# Designing a nanobody against a bacterial thioesterase

This site on a Pseudomonadota thioesterase poses a mixed chemical problem. A strand offers backbone hydrogen bonds, while a nearby helix presents both hydrocarbon and polar groups, and a binder must suit them in a single pose. Every structure and effect on binding here is a model's plausible guess, not a measurement.

Target sequence: MGHMNVQFYIAAFDQSLWHLMATAGYSAAWIAERQEGWADRRYEIDFRRELPVGSLFEIRSAVVKAGRTSLSTRHVLTDRADGALCAELFAVSVYFDLARRQALALPDAVRSGALALAESRAGLQSANPKGY

Starting nanobody: EVQLVESGGGLVQPGGSLRLSCAASGGAIGDFLVGWFRQAPGKEREFVAAIHENRSIRAYADSVKGRFTISADNSKNTAYLQMNSLKPEDTAVYYCAKIYNDGSHDWGQGTLVTVSS

Modelled complex:
Amino acid sequence: MGHMNVQFYIAAFDQSLWHLMATAGYSAAWIAERQEGWADRRYEIDFRRELPVGSLFEIRSAVVKAGRTSLSTRHVLTDRADGALCAELFAVSVYFDLARRQALALPDAVRSGALALAESRAGLQSANPKGY
Amino acid sequence: EVQLVESGGGLVQPGGSLRLSCAASGGAIGDFLVGWFRQAPGKEREFVAAIHENRSIRAYADSVKGRFTISADNSKNTAYLQMNSLKPEDTAVYYCAKIYNDGSHDWGQGTLVTVSS
Repeated sequence: MGHMNVQFYIAAFDQSLWHLMATAGYSAAWIAERQEGWADRRYEIDFRRELPVGSLFEIRSAVVKAGRTSLSTRHVLTDRADGALCAELFAVSVYFDLARRQALALPDAVRSGALALAESRAGLQSANPKGY
Repeated sequence: EVQLVESGGGLVQPGGSLRLSCAASGGAIGDFLVGWFRQAPGKEREFVAAIHENRSIRAYADSVKGRFTISADNSKNTAYLQMNSLKPEDTAVYYCAKIYNDGSHDWGQGTLVTVSS
């Protein structure tokens, strides 16, 4: 069967996104402790090359943009054998007050951590520091 | 089990548009990953696009990105593939499928799309 296993890539990207959020300073414990989490996620995945069964792969993740209530992120999956680009995720995740079902500004610690994870300062397309 | 029925194929000129439909029964379209695949004569079936509506996931093959848009309507239990700027190389039988976590598929019957002048 010459079919791509799309579920494999989605699962791998899901994990990479949670890892990126944790590295930026978000704690999953805040769901229970603060009623704060991520909602309204949008995934757009581009497939370029099928990864052979049993291959080792690497996902590199970066923050593209930190908005007032959202993070835009990029995740690139490569085959470790030759470094070839296999798939790429662009994701937008919105920070939420889960009890009120409302978008919430990124906590200062998360915003600072996200900025430290940007590919470069120029790669953050935040045009307005006052744009809350 | 979920049954999928494709429709909307036909003959169209290069640059034209078609919208394919994938109607589901036996399960809610928004609860699973549904995809479009295509098979041109003499070629292997290849991935085109997929959507998980309730998880807000959309995926595209590089060759169709920007021209094709996948969507779903939970109220009609139907997924759609809007195909714009069609080219002769888009000529194929298009299949809708439920994509399982283990990588297996439940396939629809297919609908033929022919792009020629």

Numbering is sequential along each chain, not by an antibody scheme. Initially, the binder's CDR2 and adjoining framework pair with the target strand at Y43, I45 and F47, while binder L33 and CDR3 meet the helix around target Q7. Each step changes the current lead and is compared with it.

Step 1. R55->I is predicted to bind far worse. In CDR2, arginine forms a salt bridge with target D14 on the helix. Isoleucine is shorter and uncharged, and the model can no longer place the binder reliably, which suggests that this charge pair helps anchor it.

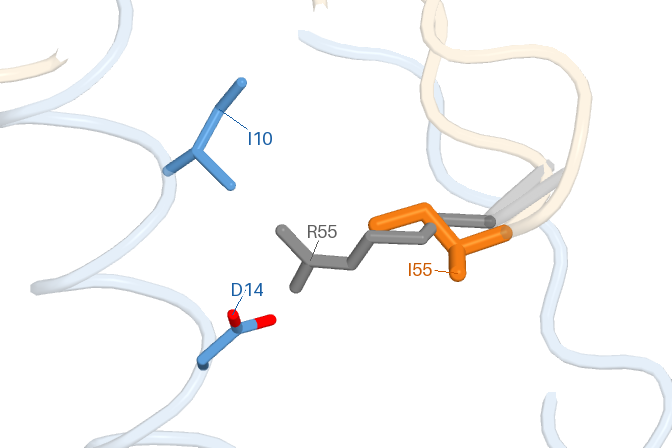
R55->I is overlaid on the earlier pose near target I10 and D14, with the old side chain gray, the new one orange and target residues blue. Only one of the repeated predictions is pictured each time, with dashes for its possible hydrogen bonds; the text goes by what most predictions agree on, which may be fewer bonds.

Step 2. G30->R + N101->P ranks higher and becomes the current lead. Position 30 in CDR1 makes no lasting target contact either way. In CDR3, proline rests against target Q7 where asparagine made a hydrogen bond, and may stiffen the loop. Salt bridges also appear from binder R55 to target D40 and binder D62 to target R48. Neither substitution can be credited alone.

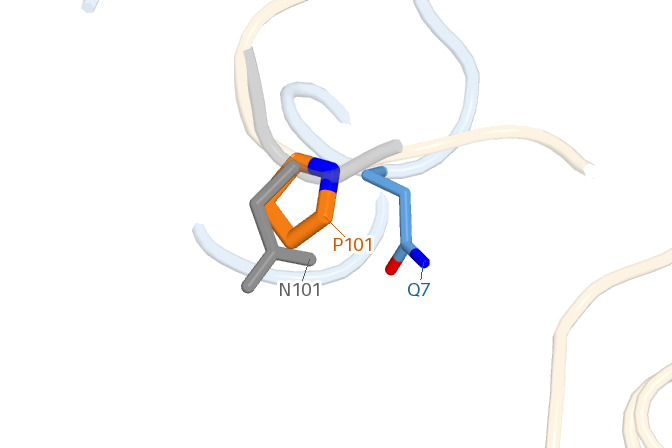
N101->P is shown beside target Q7.

Step 3. With R55->S + S56->D + I57->V, predicted binding is much weaker, and no dependable pose emerges. Serine cannot keep the salt bridges to target D14 and D40, aspartate brings negative charge near D40, and valine offers less hydrocarbon to target I10 and Y43. Any of these could contribute.

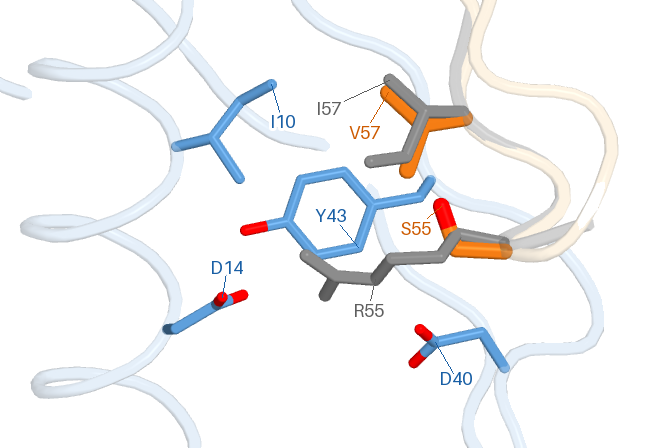
I57->V and R55->S are overlaid on the earlier pose with target I10, D14, D40 and Y43.

Step 4. S56->Q + I57->W ranks far lower. Binder S56 hydrogen-bonds to the backbone of target D40 and Y43, and I57 lies against target I10 and Y43. Both replacements are larger and may crowd the strand pairing, though the pose is too uncertain to tell.

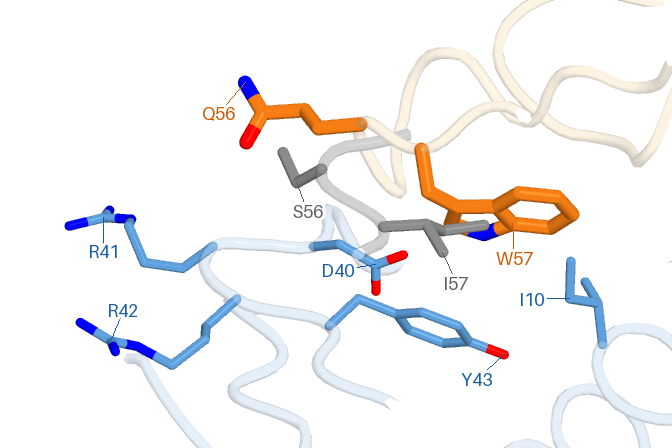
I57->W and S56->Q appear with target I10, D40, R41, R42 and Y43.

Step 5. R55->N + R58->T + P101->L is predicted to bind much worse, with no reliable placement. The substitutions remove the charge facing target D14 and D40, alter a residue paired with the target strand, and replace the proline against target Q7. The lost charge is a likely contributor, given step 1.

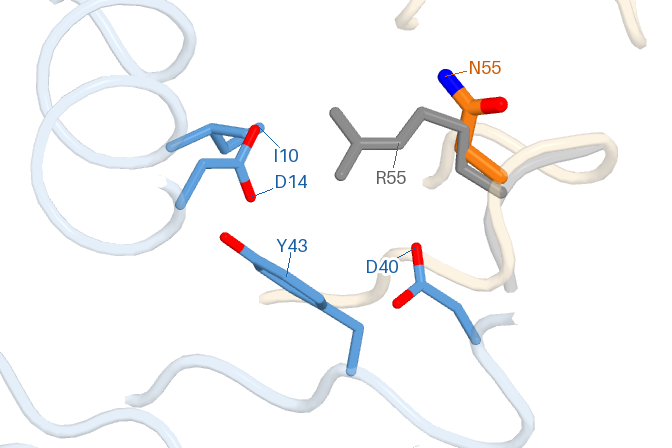
R55->N is overlaid on the earlier pose near target I10, D14, D40 and Y43.

Step 6. For R55->N + R58->K + D102->Y, predicted binding is far weaker and the pose unresolved. Lysine keeps the charge at 58, and tyrosine enlarges a CDR3 residue that only grazes target N5. Asparagine again gives up the salt bridges at 55, which may be explanation enough.

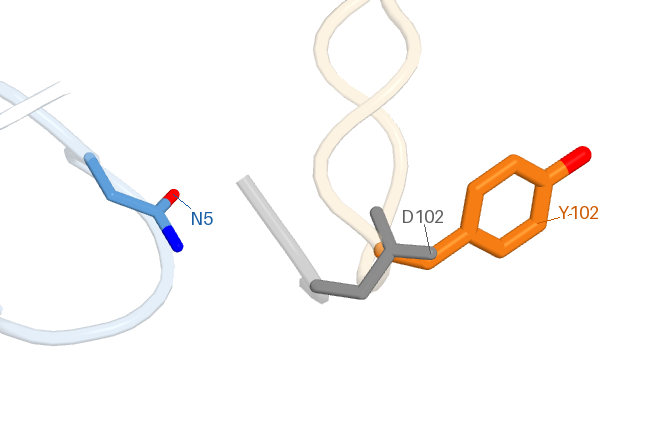
D102->Y is overlaid on the earlier pose beside target N5.

Step 7. L33->M + S56->D + P101->T ranks much lower. Binder L33 in CDR1 covers target V6, Q7 and I10, and P101 also meets Q7. Flexible methionine and polar threonine may fit this helix less well, while aspartate could repel target D40. No trustworthy pose distinguishes these possibilities.

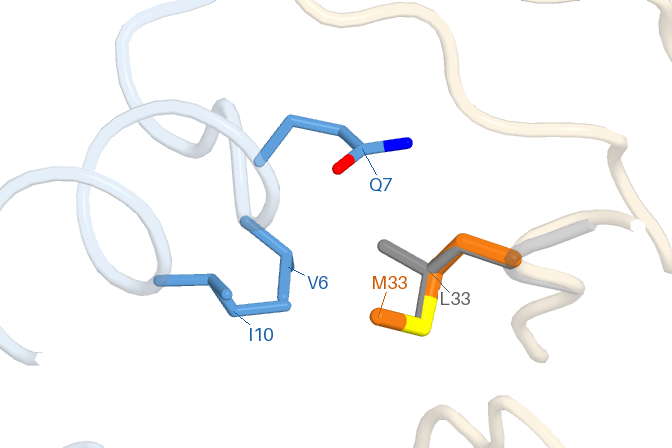
L33->M is overlaid on the earlier pose against target V6, Q7 and I10.

Step 8. R58->E is predicted to bind worse. Glutamate gains a salt bridge with target R42, but the binder shifts: the backbone at 58 now pairs with target R41 and Y43 instead of Y43 and I45, and binder L33 leaves the helix. The new charge pair apparently does not repay that displacement.

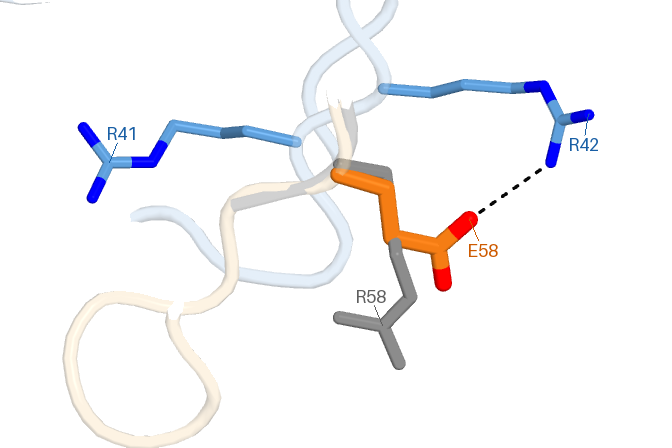
R58->E is shown near target R41 and R42, with the old binder overlaid on the new pose.

Step 9. L33->Y + I57->M + R58->K gives much weaker predicted binding and no credible pose. Binder L33 and I57 both touch target I10, so an aromatic ring and a longer chain may disturb a shared hydrophobic patch. The effect of lysine on the strand cannot be separated out.

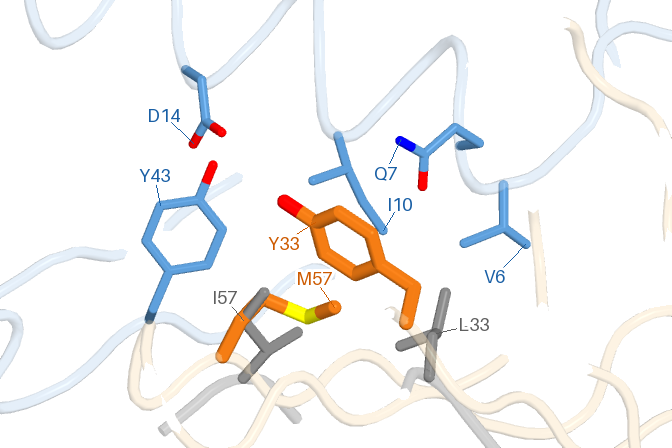
L33->Y and I57->M appear with target V6, Q7, I10, D14 and Y43.

Step 10. L33->I + R55->E ranks far lower, and the model cannot settle on a placement. Isoleucine moves the branch point of the side chain covering target V6, Q7 and I10. Glutamate reverses the charge facing target D14 and D40, probably turning attraction into repulsion.

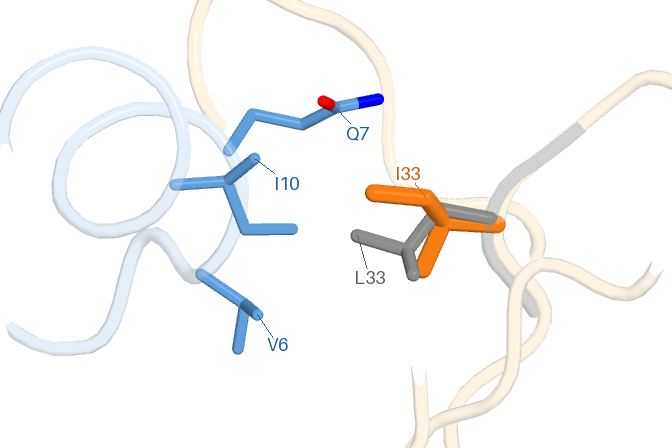
L33->I is overlaid on the earlier pose by target V6, Q7 and I10.

Step 11. G103->L is predicted to bind far worse. This CDR3 glycine only brushes target N5. Leucine lies against target N5 and Q7, but binder L33 loses target V6. Added contact need not help: the loop may depend on glycine's small size or backbone freedom.

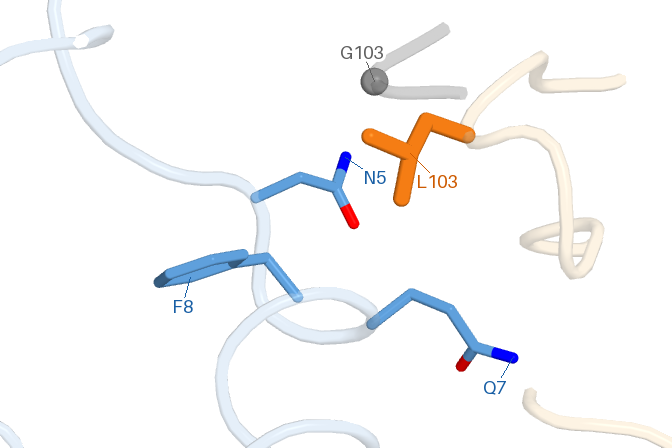
G103->L is shown with target N5, Q7 and F8.

Step 12. I99->E strengthens predicted binding and is carried forward. In CDR3, isoleucine offers only a backbone hydrogen bond to target Q7. Glutamate keeps it, nestles against target N5 and V6, and adds side-chain hydrogen bonds to the backbone of V6 and Q7. Its carboxylate plausibly caps the free NH groups where the helix begins. The gain comes despite losing both salt bridges acquired in step 2.

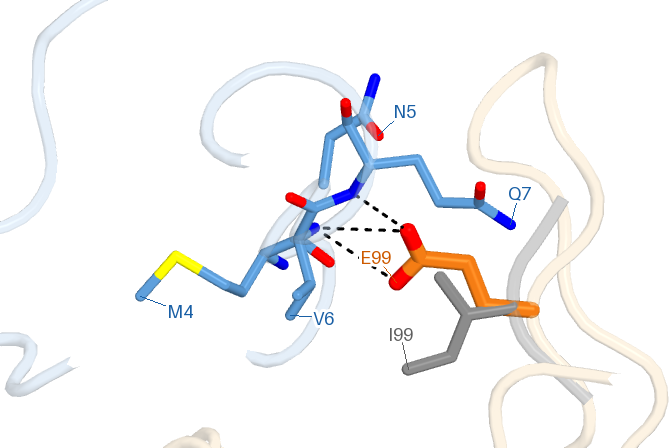
I99->E is shown with target M4, N5, V6 and Q7.

Step 13. R55->N + Y100->S ranks lower, and the pose shifts. Position 55 exchanges its salt bridge with target D14 for a backbone hydrogen bond to target R41, while the backbone at 100 moves from target Q7 to N5. Binder L33 loses target V6, and binder E44 approaches the like-charged target E50. Either substitution could drive the rearrangement.

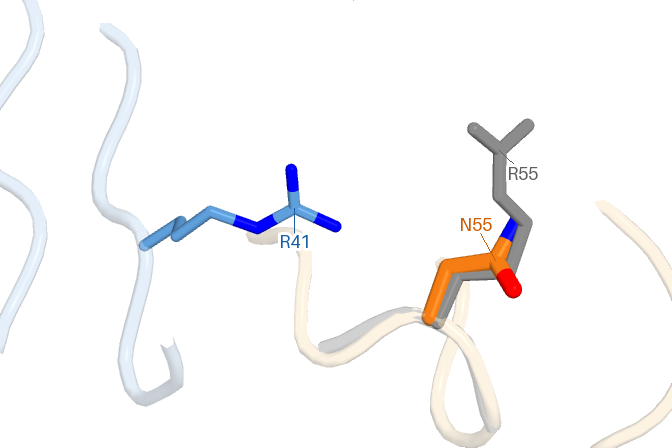
R55->N is shown beside target R41, with the old binder overlaid on the new pose.

Step 14. S56->G leaves predicted binding about the same, so the current lead keeps serine. Contact with target R42 disappears, but the backbone hydrogen bond with target Y43 survives. The main chain seems to do the useful work here.

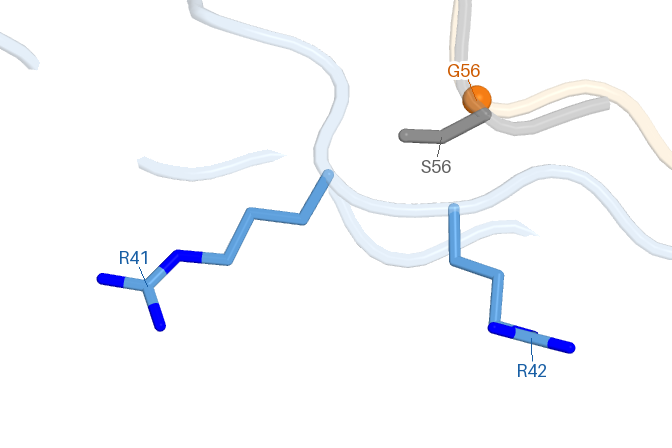
S56->G appears beside target R41 and R42.

Step 15. N54->S + R58->L + D102->E is predicted to bind better and becomes the current lead. Position 54 in CDR2 still has no stable contact, 58 keeps its backbone pairing with target Y43 and I45, and 102 still skims target N5. Binder A59 even loses contact with I45. These contacts do not explain the gain, and no substitution is isolated.

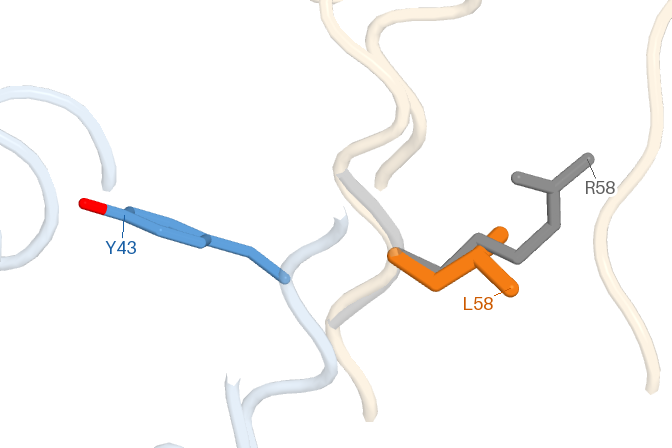
R58->L is shown next to target Y43.

Step 16. With S56->N + P101->D, the design ranks far lower. Asparagine adds contact and a hydrogen bond with target R41, but aspartate gives up proline's light touch on target Q7. Binder E99 loses its bond to the Q7 backbone, and binder F47 leaves target M4. Disturbed helix capping may be responsible.

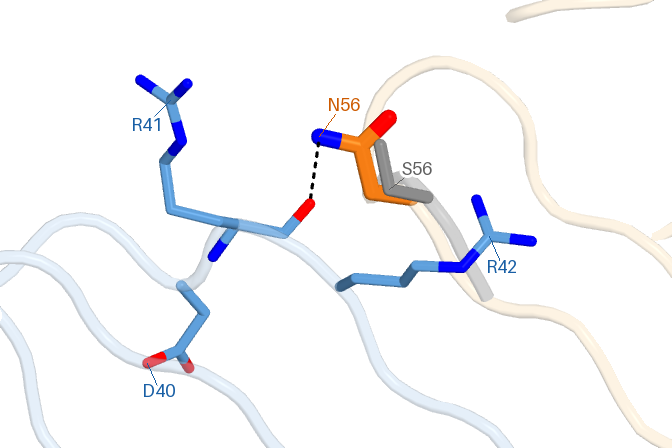
S56->N appears with target D40, R41 and R42.

Step 17. L58->R + E99->I makes predicted binding much weaker. Both restore starting residues. Strand pairing at 58 persists, whereas isoleucine retains only its backbone bond to target Q7. Together with step 12, this points to the lost carboxylate, although arginine may share the cost.

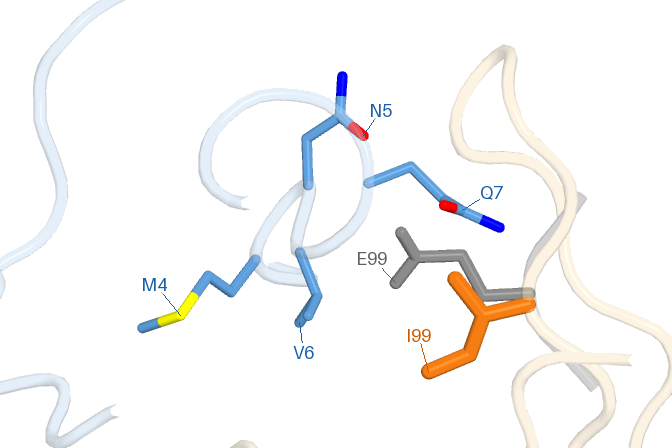
E99->I is shown with target M4, N5, V6 and Q7.

Step 18. E99->Y is predicted to bind far worse, leaving the pose uncertain. Glutamate fits against target N5, V6 and Q7, and a bulky, neutral phenol is presumably a poor substitute for its hydrogen bonds to the helix backbone.

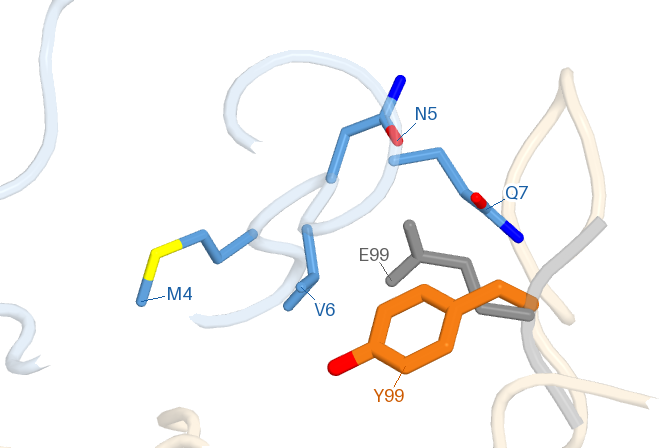
E99->Y is overlaid on the earlier pose near target M4, N5, V6 and Q7.

The best design overall comes from step 15 and carries G30->R + N54->S + R58->L + I99->E + N101->P + D102->E. It ranks far higher than the start, and its interface is confidently predicted.

Final nanobody: EVQLVESGGGLVQPGGSLRLSCAASGGAIRDFLVGWFRQAPGKEREFVAAIHESRSILAYADSVKGRFTISADNSKNTAYLQMNSLKPEDTAVYYCAKEYPEGSHDWGQGTLVTVSS

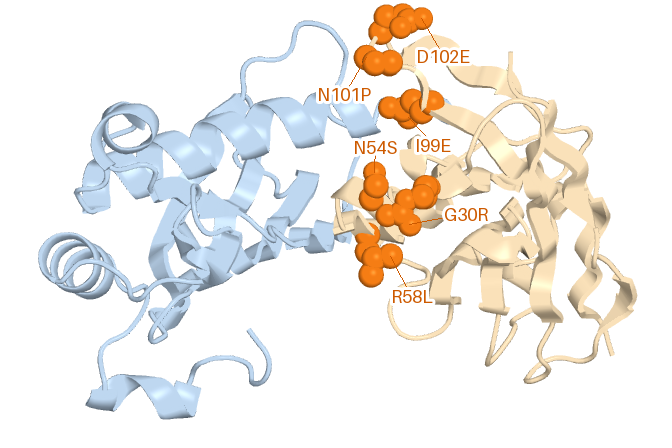
The whole final complex shows the target in pale blue, the binder in pale orange and side chains that differ from the start as orange spheres.

For this target, the predictions favor two charged anchors on the binder: arginine at 55 facing target D14, and glutamate at 99 meeting the backbone of target V6 and Q7. They also favor continuous backbone pairing from binder 56, 58, 60 and 62 to target Y43, I45 and F47, supported by salt bridges from binder K65 and D62 to target D46 and R48. Position 56 tolerates serine or glycine. Binder L33, F47 and I57 supply hydrophobic contact around target V6 and I10, though none is varied alone, and the support for L58 and P101 likewise comes from combined substitutions.

The predictions disfavor removing either charged anchor, placing leucine at 103, or adding glutamate at 58, where a new salt bridge comes with a shifted strand pairing.